Mutations in a nanobody designed against an Amycolatopsis DUF6801 protein

The target was a DUF6801 domain-containing protein from Amycolatopsis, possibly a single domain of it: MGFRRFLTASTATVLVLAGTAGPARAATTYDTPPGGVLYNCTFPGVGPQPVTAVAEFTGPDGVAAGSTFPITGISGTIYLGTTTRNLMRALGYDGVRGTGMVPVTASNATLDSSTGGTIPEQYWPPLTGTIGFAAGSESFVAGGPGVIVFGTGTPFSLTLQFHRAPNNTWTTAWVSSCTLKVTSPAQNTLFSPDLLVT

The site comprised a surface of strands, flanking loops and a helical segment. The starting binder was a nanobody (VHH): EVQLVESGGGVVQPGGSLRLSCAASGFTFSNQLDYWYRQAAGIERELIATIFNGDDKDYVDSVKGRFTISRDNSENTMYLQMNSLRAEDTGLYYCAREGLSRPGTIYWGQGTLVTVSS

Folding the sequences together gives this model.
Amino acid sequence: MGFRRFLTASTATVLVLAGTAGPARAATTYDTPPGGVLYNCTFPGVGPQPVTAVAEFTGPDGVAAGSTFPITGISGTIYLGTTTRNLMRALGYDGVRGTGMVPVTASNATLDSSTGGTIPEQYWPPLTGTIGFAAGSESFVAGGPGVIVFGTGTPFSLTLQFHRAPNNTWTTAWVSSCTLKVTSPAQNTLFSPDLLVT
Amino acid sequence: EVQLVESGGGVVQPGGSLRLSCAASGFTFSNQLDYWYRQAAGIERELIATIFNGDDKDYVDSVKGRFTISRDNSENTMYLQMNSLRAEDTGLYYCAREGLSRPGTIYWGQGTLVTVSS
Repeated sequence: MGFRRFLTASTATVLVLAGTAGPARAATTYDTPPGGVLYNCTFPGVGPQPVTAVAEFTGPDGVAAGSTFPITGISGTIYLGTTTRNLMRALGYDGVRGTGMVPVTASNATLDSSTGGTIPEQYWPPLTGTIGFAAGSESFVAGGPGVIVFGTGTPFSLTLQFHRAPNNTWTTAWVSSCTLKVTSPAQNTLFSPDLLVT
Repeated sequence: EVQLVESGGGVVQPGGSLRLSCAASGFTFSNQLDYWYRQAAGIERELIATIFNGDDKDYVDSVKGRFTISRDNSENTMYLQMNSLRAEDTGLYYCAREGLSRPGTIYWGQGTLVTVSS
């Protein structure tokens, strides 16, 4: 819960690089579609398992053609299905930590850089299982005038450690590979809103 | 907004059965993650059953084999079939729905009372 929910489109003061005081940039929150986006991800002891991912980030409400701009605060939740949750419980796992995120793609723009995301140490009450990620950033170079449409990326991976409740230890790292679930009709993977390029 | 309304609670003898309903309005998703919780007097609300992505169901041990969660997506309604009821099942029963949005939000019903007594 946080200030991301209360960002509104408005000019605000933004300080960038030393020696320049620029006008505040308006910021916009970008969100996955209602109901999230379906993926299949691999987990220890099982093949691909269905998950639902939701994500958000902060970005500008407009950019100039050809400019470099960041998106920040890439965060979200991956909801695990019952098969995965039951396997984790049977293995004595009650938590997760690591690195990774659902990456953000952009039409009419070129990815310049990514920091990746973090998966803070987190624990699962009975019958629950989620992987929360946060603190991701990406930078893009805008294309020509029009719009940039953001989407969730595929494939991607998460590097995970699981907490062992019985002895209070963490596993070694596991790589969970995630691929967009193919649906009919094709699912909506696009963030809202679009970004105007002038 | 999602709104949830429970119904079907009542008074029943031990060994009896009840079927709770939870009618949802607002957004519906094929990948819906829905819950049943219960709360006995003086105790924290307890998650007792989940249904995920079609018919992917799970239960706490105390109700496994006696309770069945189900969902009718065409009516945007989920159910809890409660069989072989015991005195310790007495409490307020809440349905809940994962918002599948930012920030993680759970939508709650108002609760329906189940009383199991002789």

Numbering is sequential along each chain and follows no antibody scheme. The target's strands presented Thr52, Val54, Glu56 and Tyr79, its loops Asp31, Gly35 and Leu127, and its helix Thr82. All structures and binding outcomes here were computational estimates, and none was measured.

1. S101Y/P103R changed two CDR3 residues of the starting design: Ser101 grazed target Val54, and Pro103 rested on target Arg5. The mutant was a better predicted binder and became the current lead. In a shifted pose, Tyr101 lay against target Asp31, Pro33 and Pro34, while Arg103 met target Gly76, hydrogen-bonded to Ser75 and formed a salt bridge with Glu56. Aromatic packing and charge pairing may both have helped.

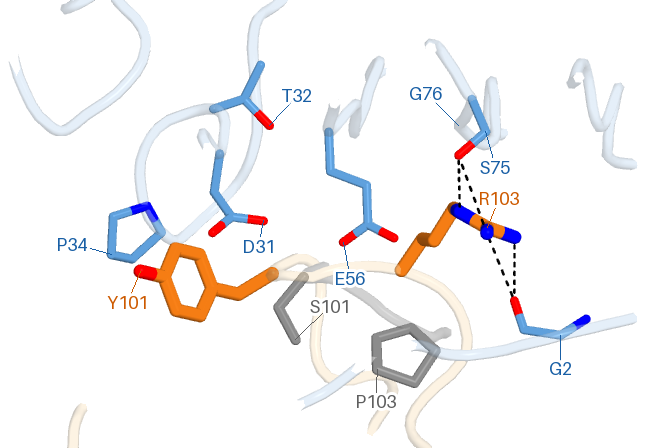
S101Y/P103R near target Asp31, Pro34, Glu56 and Ser75, with old side chains gray, new ones orange and target residues blue. The close-ups each come from a single predicted structure, whose polar contacts are dashed; only those that persist from model to model count as bonds in the text.

2. K57L/R103Y replaced CDR2 Lys57, which brushed target Thr82, and the arginine paired with target Glu56. It was predicted to be severely damaging. No reliable pose emerged, though tyrosine could not have kept the salt bridge, a plausible cost.

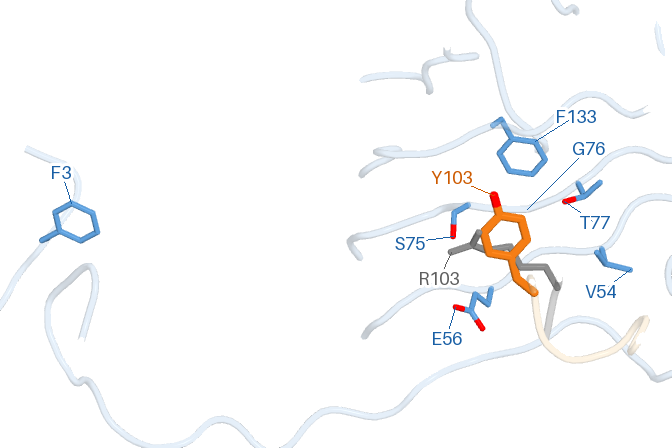
R103Y near target Glu56, Ser75 and Gly76.

3. Y59F/R102D altered CDR2 Tyr59, at the edge of target Leu127, and CDR3 Arg102, salt-bridged to target Asp31. This mutant greatly underperformed the current lead in silico. Its placement was uncertain, but an aspartate might have been repelled by target Asp31 and Glu56.

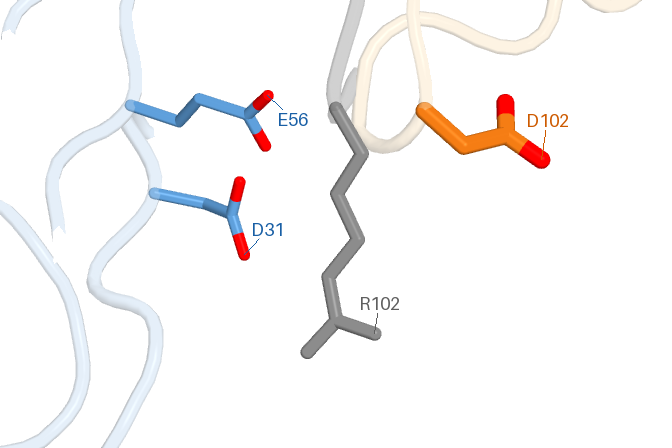
R102D beside target Asp31 and Glu56.

4. R102N/G104W exchanged the same arginine at target Asp31, along with CDR3 Gly104, which scarcely reached target Tyr79. The pair was expected to reduce affinity sharply. With no dependable pose, lost charge and crowding by tryptophan both remained possible causes.

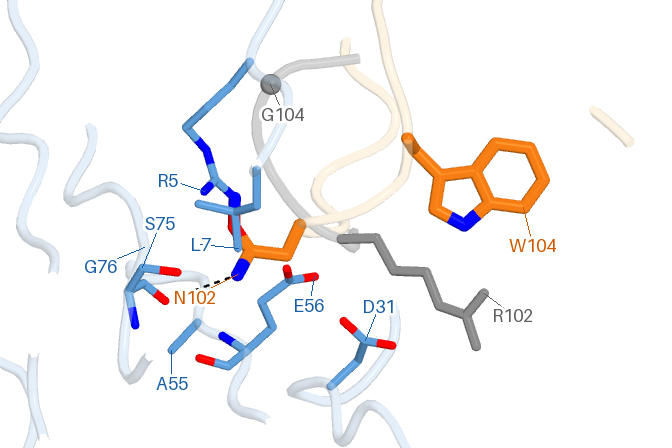
R102N/G104W near target Asp31, Ala55 and Glu56.

5. N53L/I106R changed CDR2 Asn53, in marginal contact with target Leu38, and CDR3 Ile106, which had no steady partner. It was predicted to be advantageous, and both mutations were carried forward. Leu53 packed against target Leu38 and binder Leu100 against target Thr52, while Arg106 made no lasting contact. Better nonpolar packing was a likely reason, although a contribution from Arg106 could not be excluded.

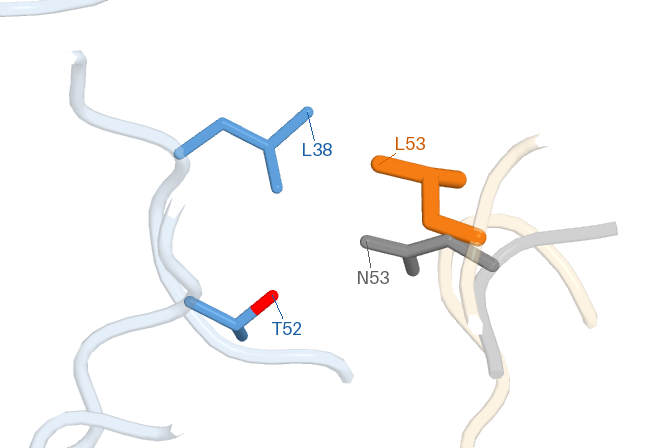
N53L beside target Leu38 and Thr52.

6. L33I/G99R replaced CDR1 Leu33, lying on target Tyr79, and CDR3 Gly99, which skimmed target Gly35. The mutant outperformed the current lead in silico and took its place. Ile33 stayed on target Tyr79, and Arg99 found no steady partner. The pose moved: binder Thr50 hydrogen-bonded to the backbone of target Leu127, binder Phe52 packed against that leucine, and binder Arg102 bonded backbone to backbone with target Ala55. Thr50 gave up its packing on target Leu127 and its bond to target Arg85, and Leu53 left target Leu38. The benefit thus seemed indirect, perhaps a reseating of the loops.

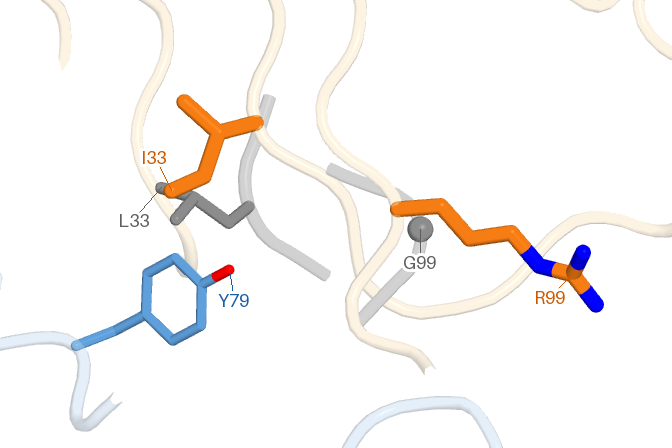
L33I/G99R with target Tyr79.

7. L53Y/R103P altered Leu53, by then on target Thr52 and Tyr79, and Arg103, which paired with target Glu56 and bonded through its backbone to target Thr77. The result was a far poorer predicted binder. Tyr53 kept the same partners, but Pro103 lay against target Gly132 in a shifted pose, and CDR3 lost its backbone bonds to target Gly35 and Ala55. Proline, lacking both charge and a backbone NH, probably unsettled the loop.

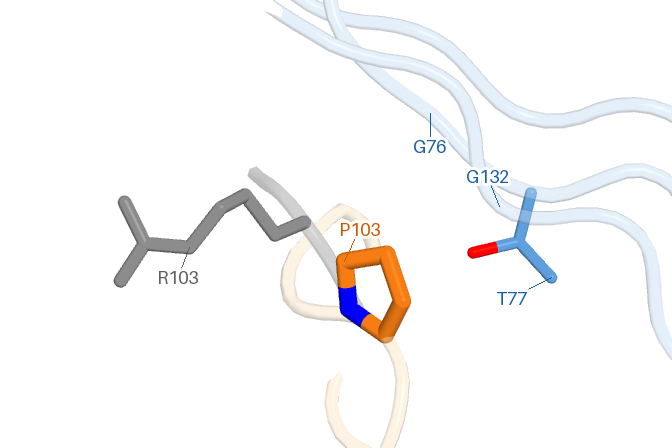
R103P near target Gly76, Thr77 and Gly132, with the old binder laid onto the new pose.

8. L100V/R102L changed CDR3 Leu100, nestled among target Gly35, Thr52, Val54 and Tyr79, and Arg102, lying against target Asp31 and Glu56. Affinity was expected to be greatly reduced. Val100 no longer reached target Thr52, Leu102 hardly met the acidic residues, and binder Arg103 lost its hold on target Ser75 through Thr77. A shorter side chain at 100, a nonpolar one at 102, or both may have loosened CDR3.

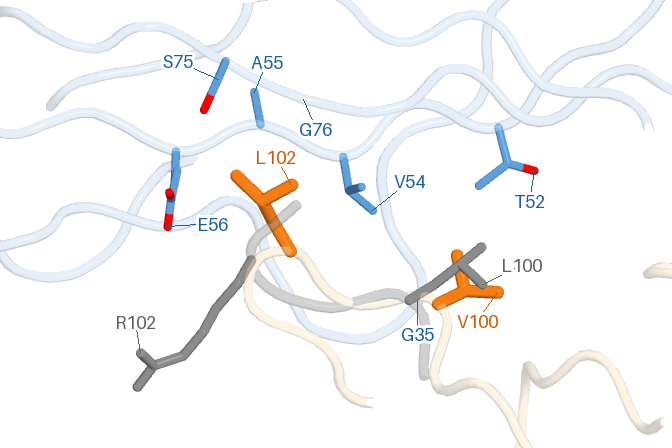
L100V/R102L near target Gly35, Thr52, Val54 and Glu56.

9. L100F/R102S again replaced the leucine beside target Val54 and Tyr79 and the arginine at target Asp31 and Glu56. In silico it underperformed by a wide margin. No pose could be trusted, but phenylalanine may have been too bulky, or serine too short and uncharged for the acidic patch.

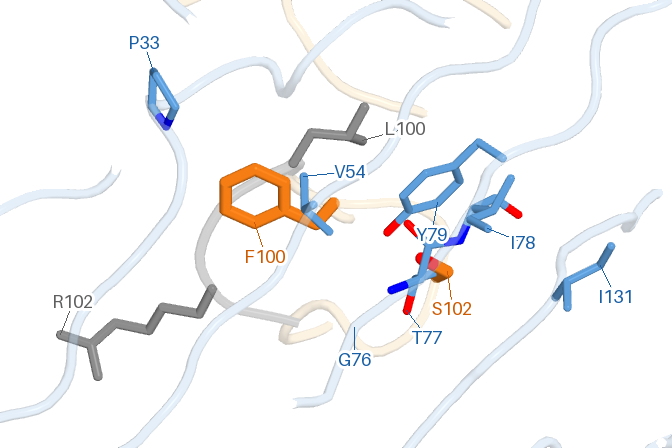
L100F/R102S near target Val54, Thr77 and Tyr79, with the mutant laid onto the earlier design's pose.

10. D56H/R102Y exchanged CDR2 Asp56, hydrogen-bonded to target Thr82, and Arg102 at the target's acidic patch. The combination was predicted to be highly damaging. Its geometry was unresolved, so disrupted polar contacts at either position were only a possible explanation.

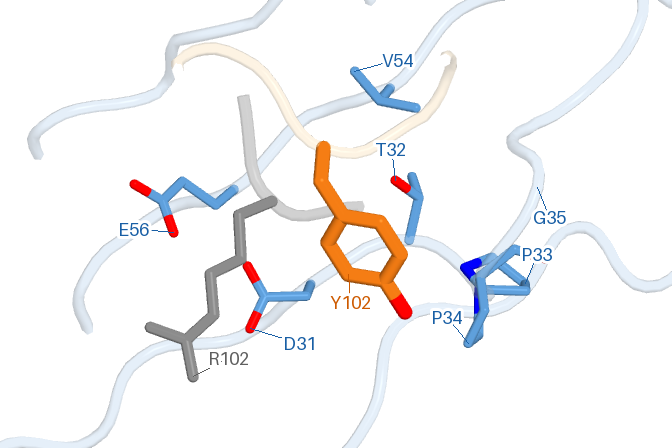
R102Y near target Asp31, Pro33 and Glu56, with the mutant laid onto the earlier design's pose.

11. I33Y/Y101S changed Ile33, on target Tyr79, and returned Tyr101, on target Asp31, to serine. This gave a much poorer predicted binder. Tyr33 still met target Tyr79, but Ser101 had no steady contact. As the pose shifted, binder Leu100 left target Val54, and binder Thr50 traded its hydrogen bond to target Leu127 for packing. Losing the ring at 101 or adding bulk at 33 could have displaced the binder.

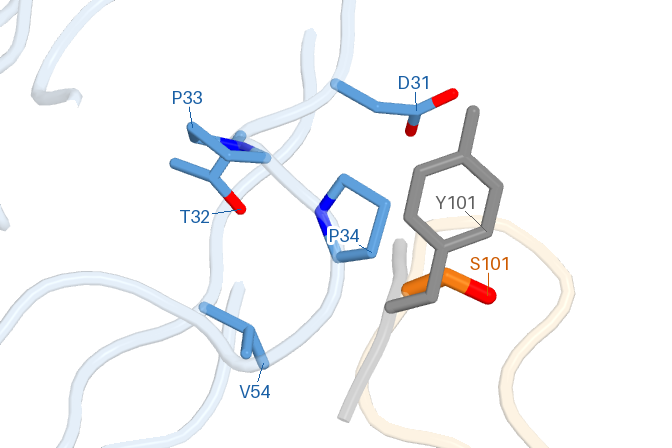
Y101S near target Asp31, Pro33 and Pro34.

12. L100S/R102L substituted the leucine contacting target Thr52, Val54 and Tyr79 and the arginine contacting target Asp31 and Glu56. A large reduction in affinity was expected. The complex could not be placed with confidence; a polar residue on a largely nonpolar patch and a nonpolar one beside acids were both plausible mismatches.

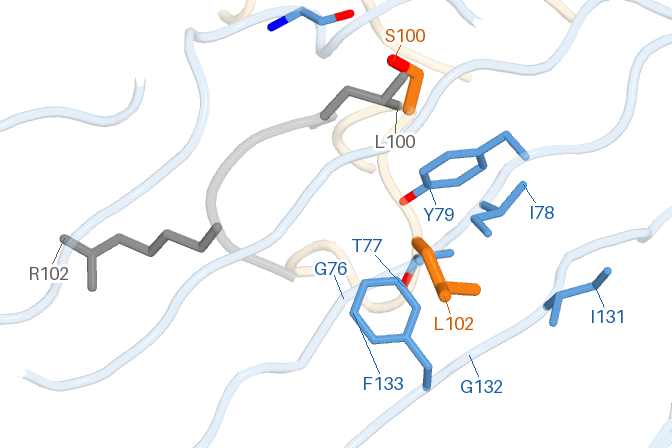
L100S/R102L near target Gly35, Thr77 and Tyr79, with the mutant laid onto the earlier design's pose.

13. S30D/L100I altered CDR1 Ser30, against target Pro34, and Leu100, which sat by target Val54 and Tyr79 and bonded backbone to backbone with target Gly35. It was predicted to be tolerated, with essentially no change, and the current lead was retained. Asp30 made no steady contact. Ile100 lost target Thr52 and Val54 but kept the backbone bond and the packing on Gly35 and Tyr79, suggesting that an aliphatic residue of similar size sufficed.

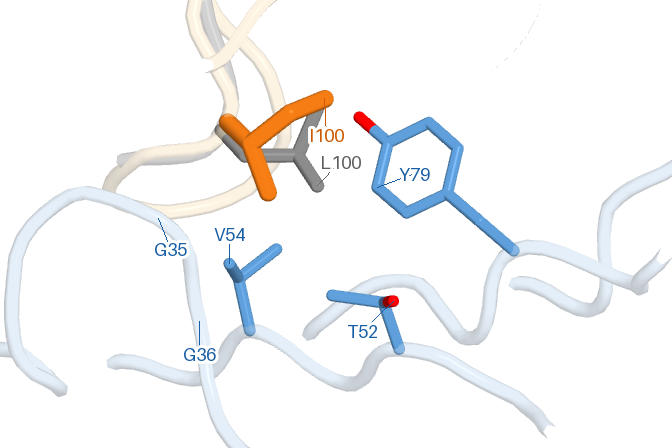
L100I among target Gly35, Thr52, Val54 and Tyr79.

14. S30F/G104L enlarged Ser30, on target Pro34, and Gly104, which only brushed target Val54 and Tyr79. The mutant underperformed badly in silico. Phe30 found no stable partner, and Leu104 merely grazed target Thr77 and Tyr79. Binder Arg102 lost its bond to target Ala55, and Arg103 its salt bridge to target Glu56. Glycine's small size or flexibility may have allowed those neighbors to seat properly.

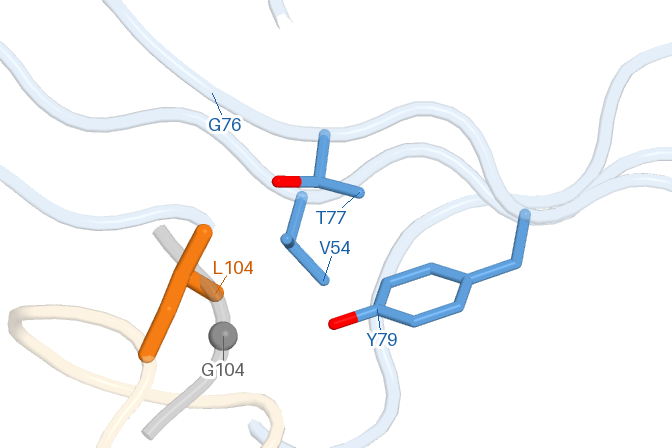
G104L near target Val54, Thr77 and Tyr79.

15. D56R/Y101L replaced the aspartate bonded to target Thr82 and the tyrosine resting on target Asp31. It was predicted to be very damaging. No credible pose showed why, though charge reversal near target Arg85 and loss of the aromatic ring were both candidates.

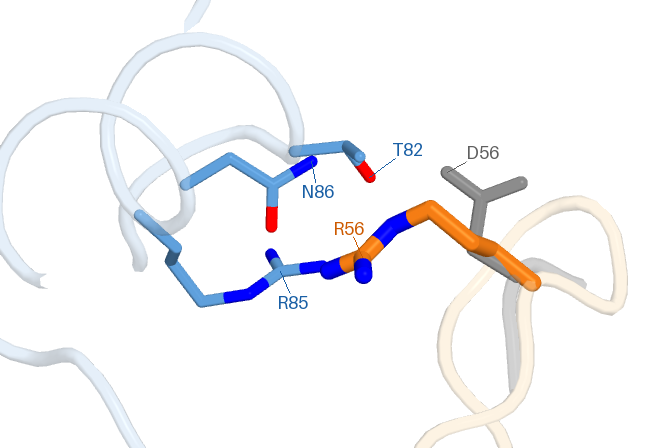
D56R near target Thr82, Arg85 and Asn86, with the mutant laid onto the earlier design's pose.

16. Y101S/R103P restored the starting residues in place of Tyr101, on target Asp31, and Arg103, paired with target Glu56. It was a poorer predicted binder than the current lead. In a shifted pose, Ser101 hydrogen-bonded to target Glu56, Ser75 and Gly76, and Pro103 touched target Gly76 and Gly132. These contacts apparently did not make up for the missing salt bridge and the departure of binder Ile33 and Glu98's hydrogen bond from target Tyr79.

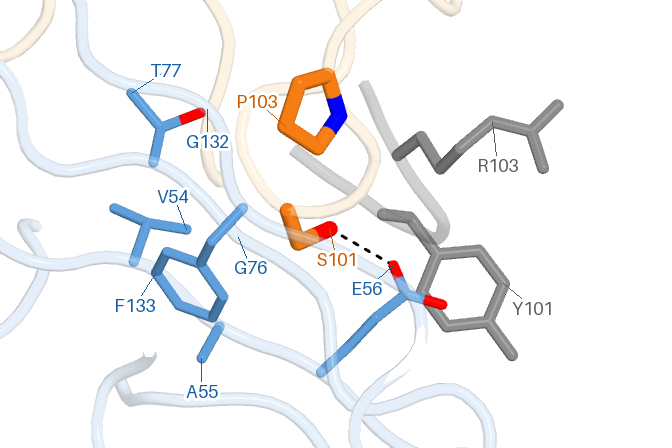
Y101S/R103P near target Ala55, Glu56, Gly76 and Gly132, with the old binder laid onto the new pose.

The best design was mutant 6, carrying L33I/N53L/G99R/S101Y/P103R/I106R. It was a far better predicted binder than the start, with a confidently modelled interface: EVQLVESGGGVVQPGGSLRLSCAASGFTFSNQIDYWYRQAAGIERELIATIFLGDDKDYVDSVKGRFTISRDNSENTMYLQMNSLRAEDTGLYYCARERLYRRGTRYWGQGTLVTVSS

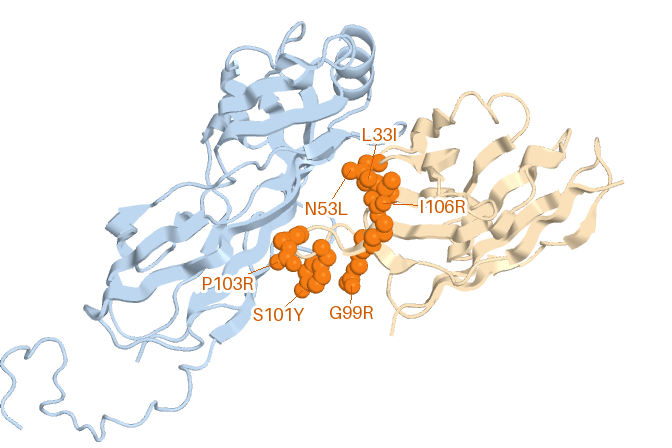
The whole final complex, with the target pale blue, the binder pale orange and side chains that differ from the start as orange spheres.

The predictions favored a CDR3 with leucine or isoleucine at 100 against target Gly35 and Tyr79, tyrosine at 101 on target Asp31, arginines at 102 and 103 facing target Asp31 and Glu56, and glycine at 104. Around target Tyr79, the best design placed aliphatic residues at 33 and 53 and a hydrogen-bonding Glu98. Binder Leu47, Thr50, Phe52, Asp58 and Val60 surrounded target Leu127, while binder Asn31 bonded to target Gly35 and Asp56 to target Thr82.

The predictions disfavored every mutant that replaced binder Arg102, Arg103, Tyr101 or Asp56, added bulk at 104, or put a smaller or aromatic residue at 100. Because mutations always came in pairs, each preference for a single position remained an inference.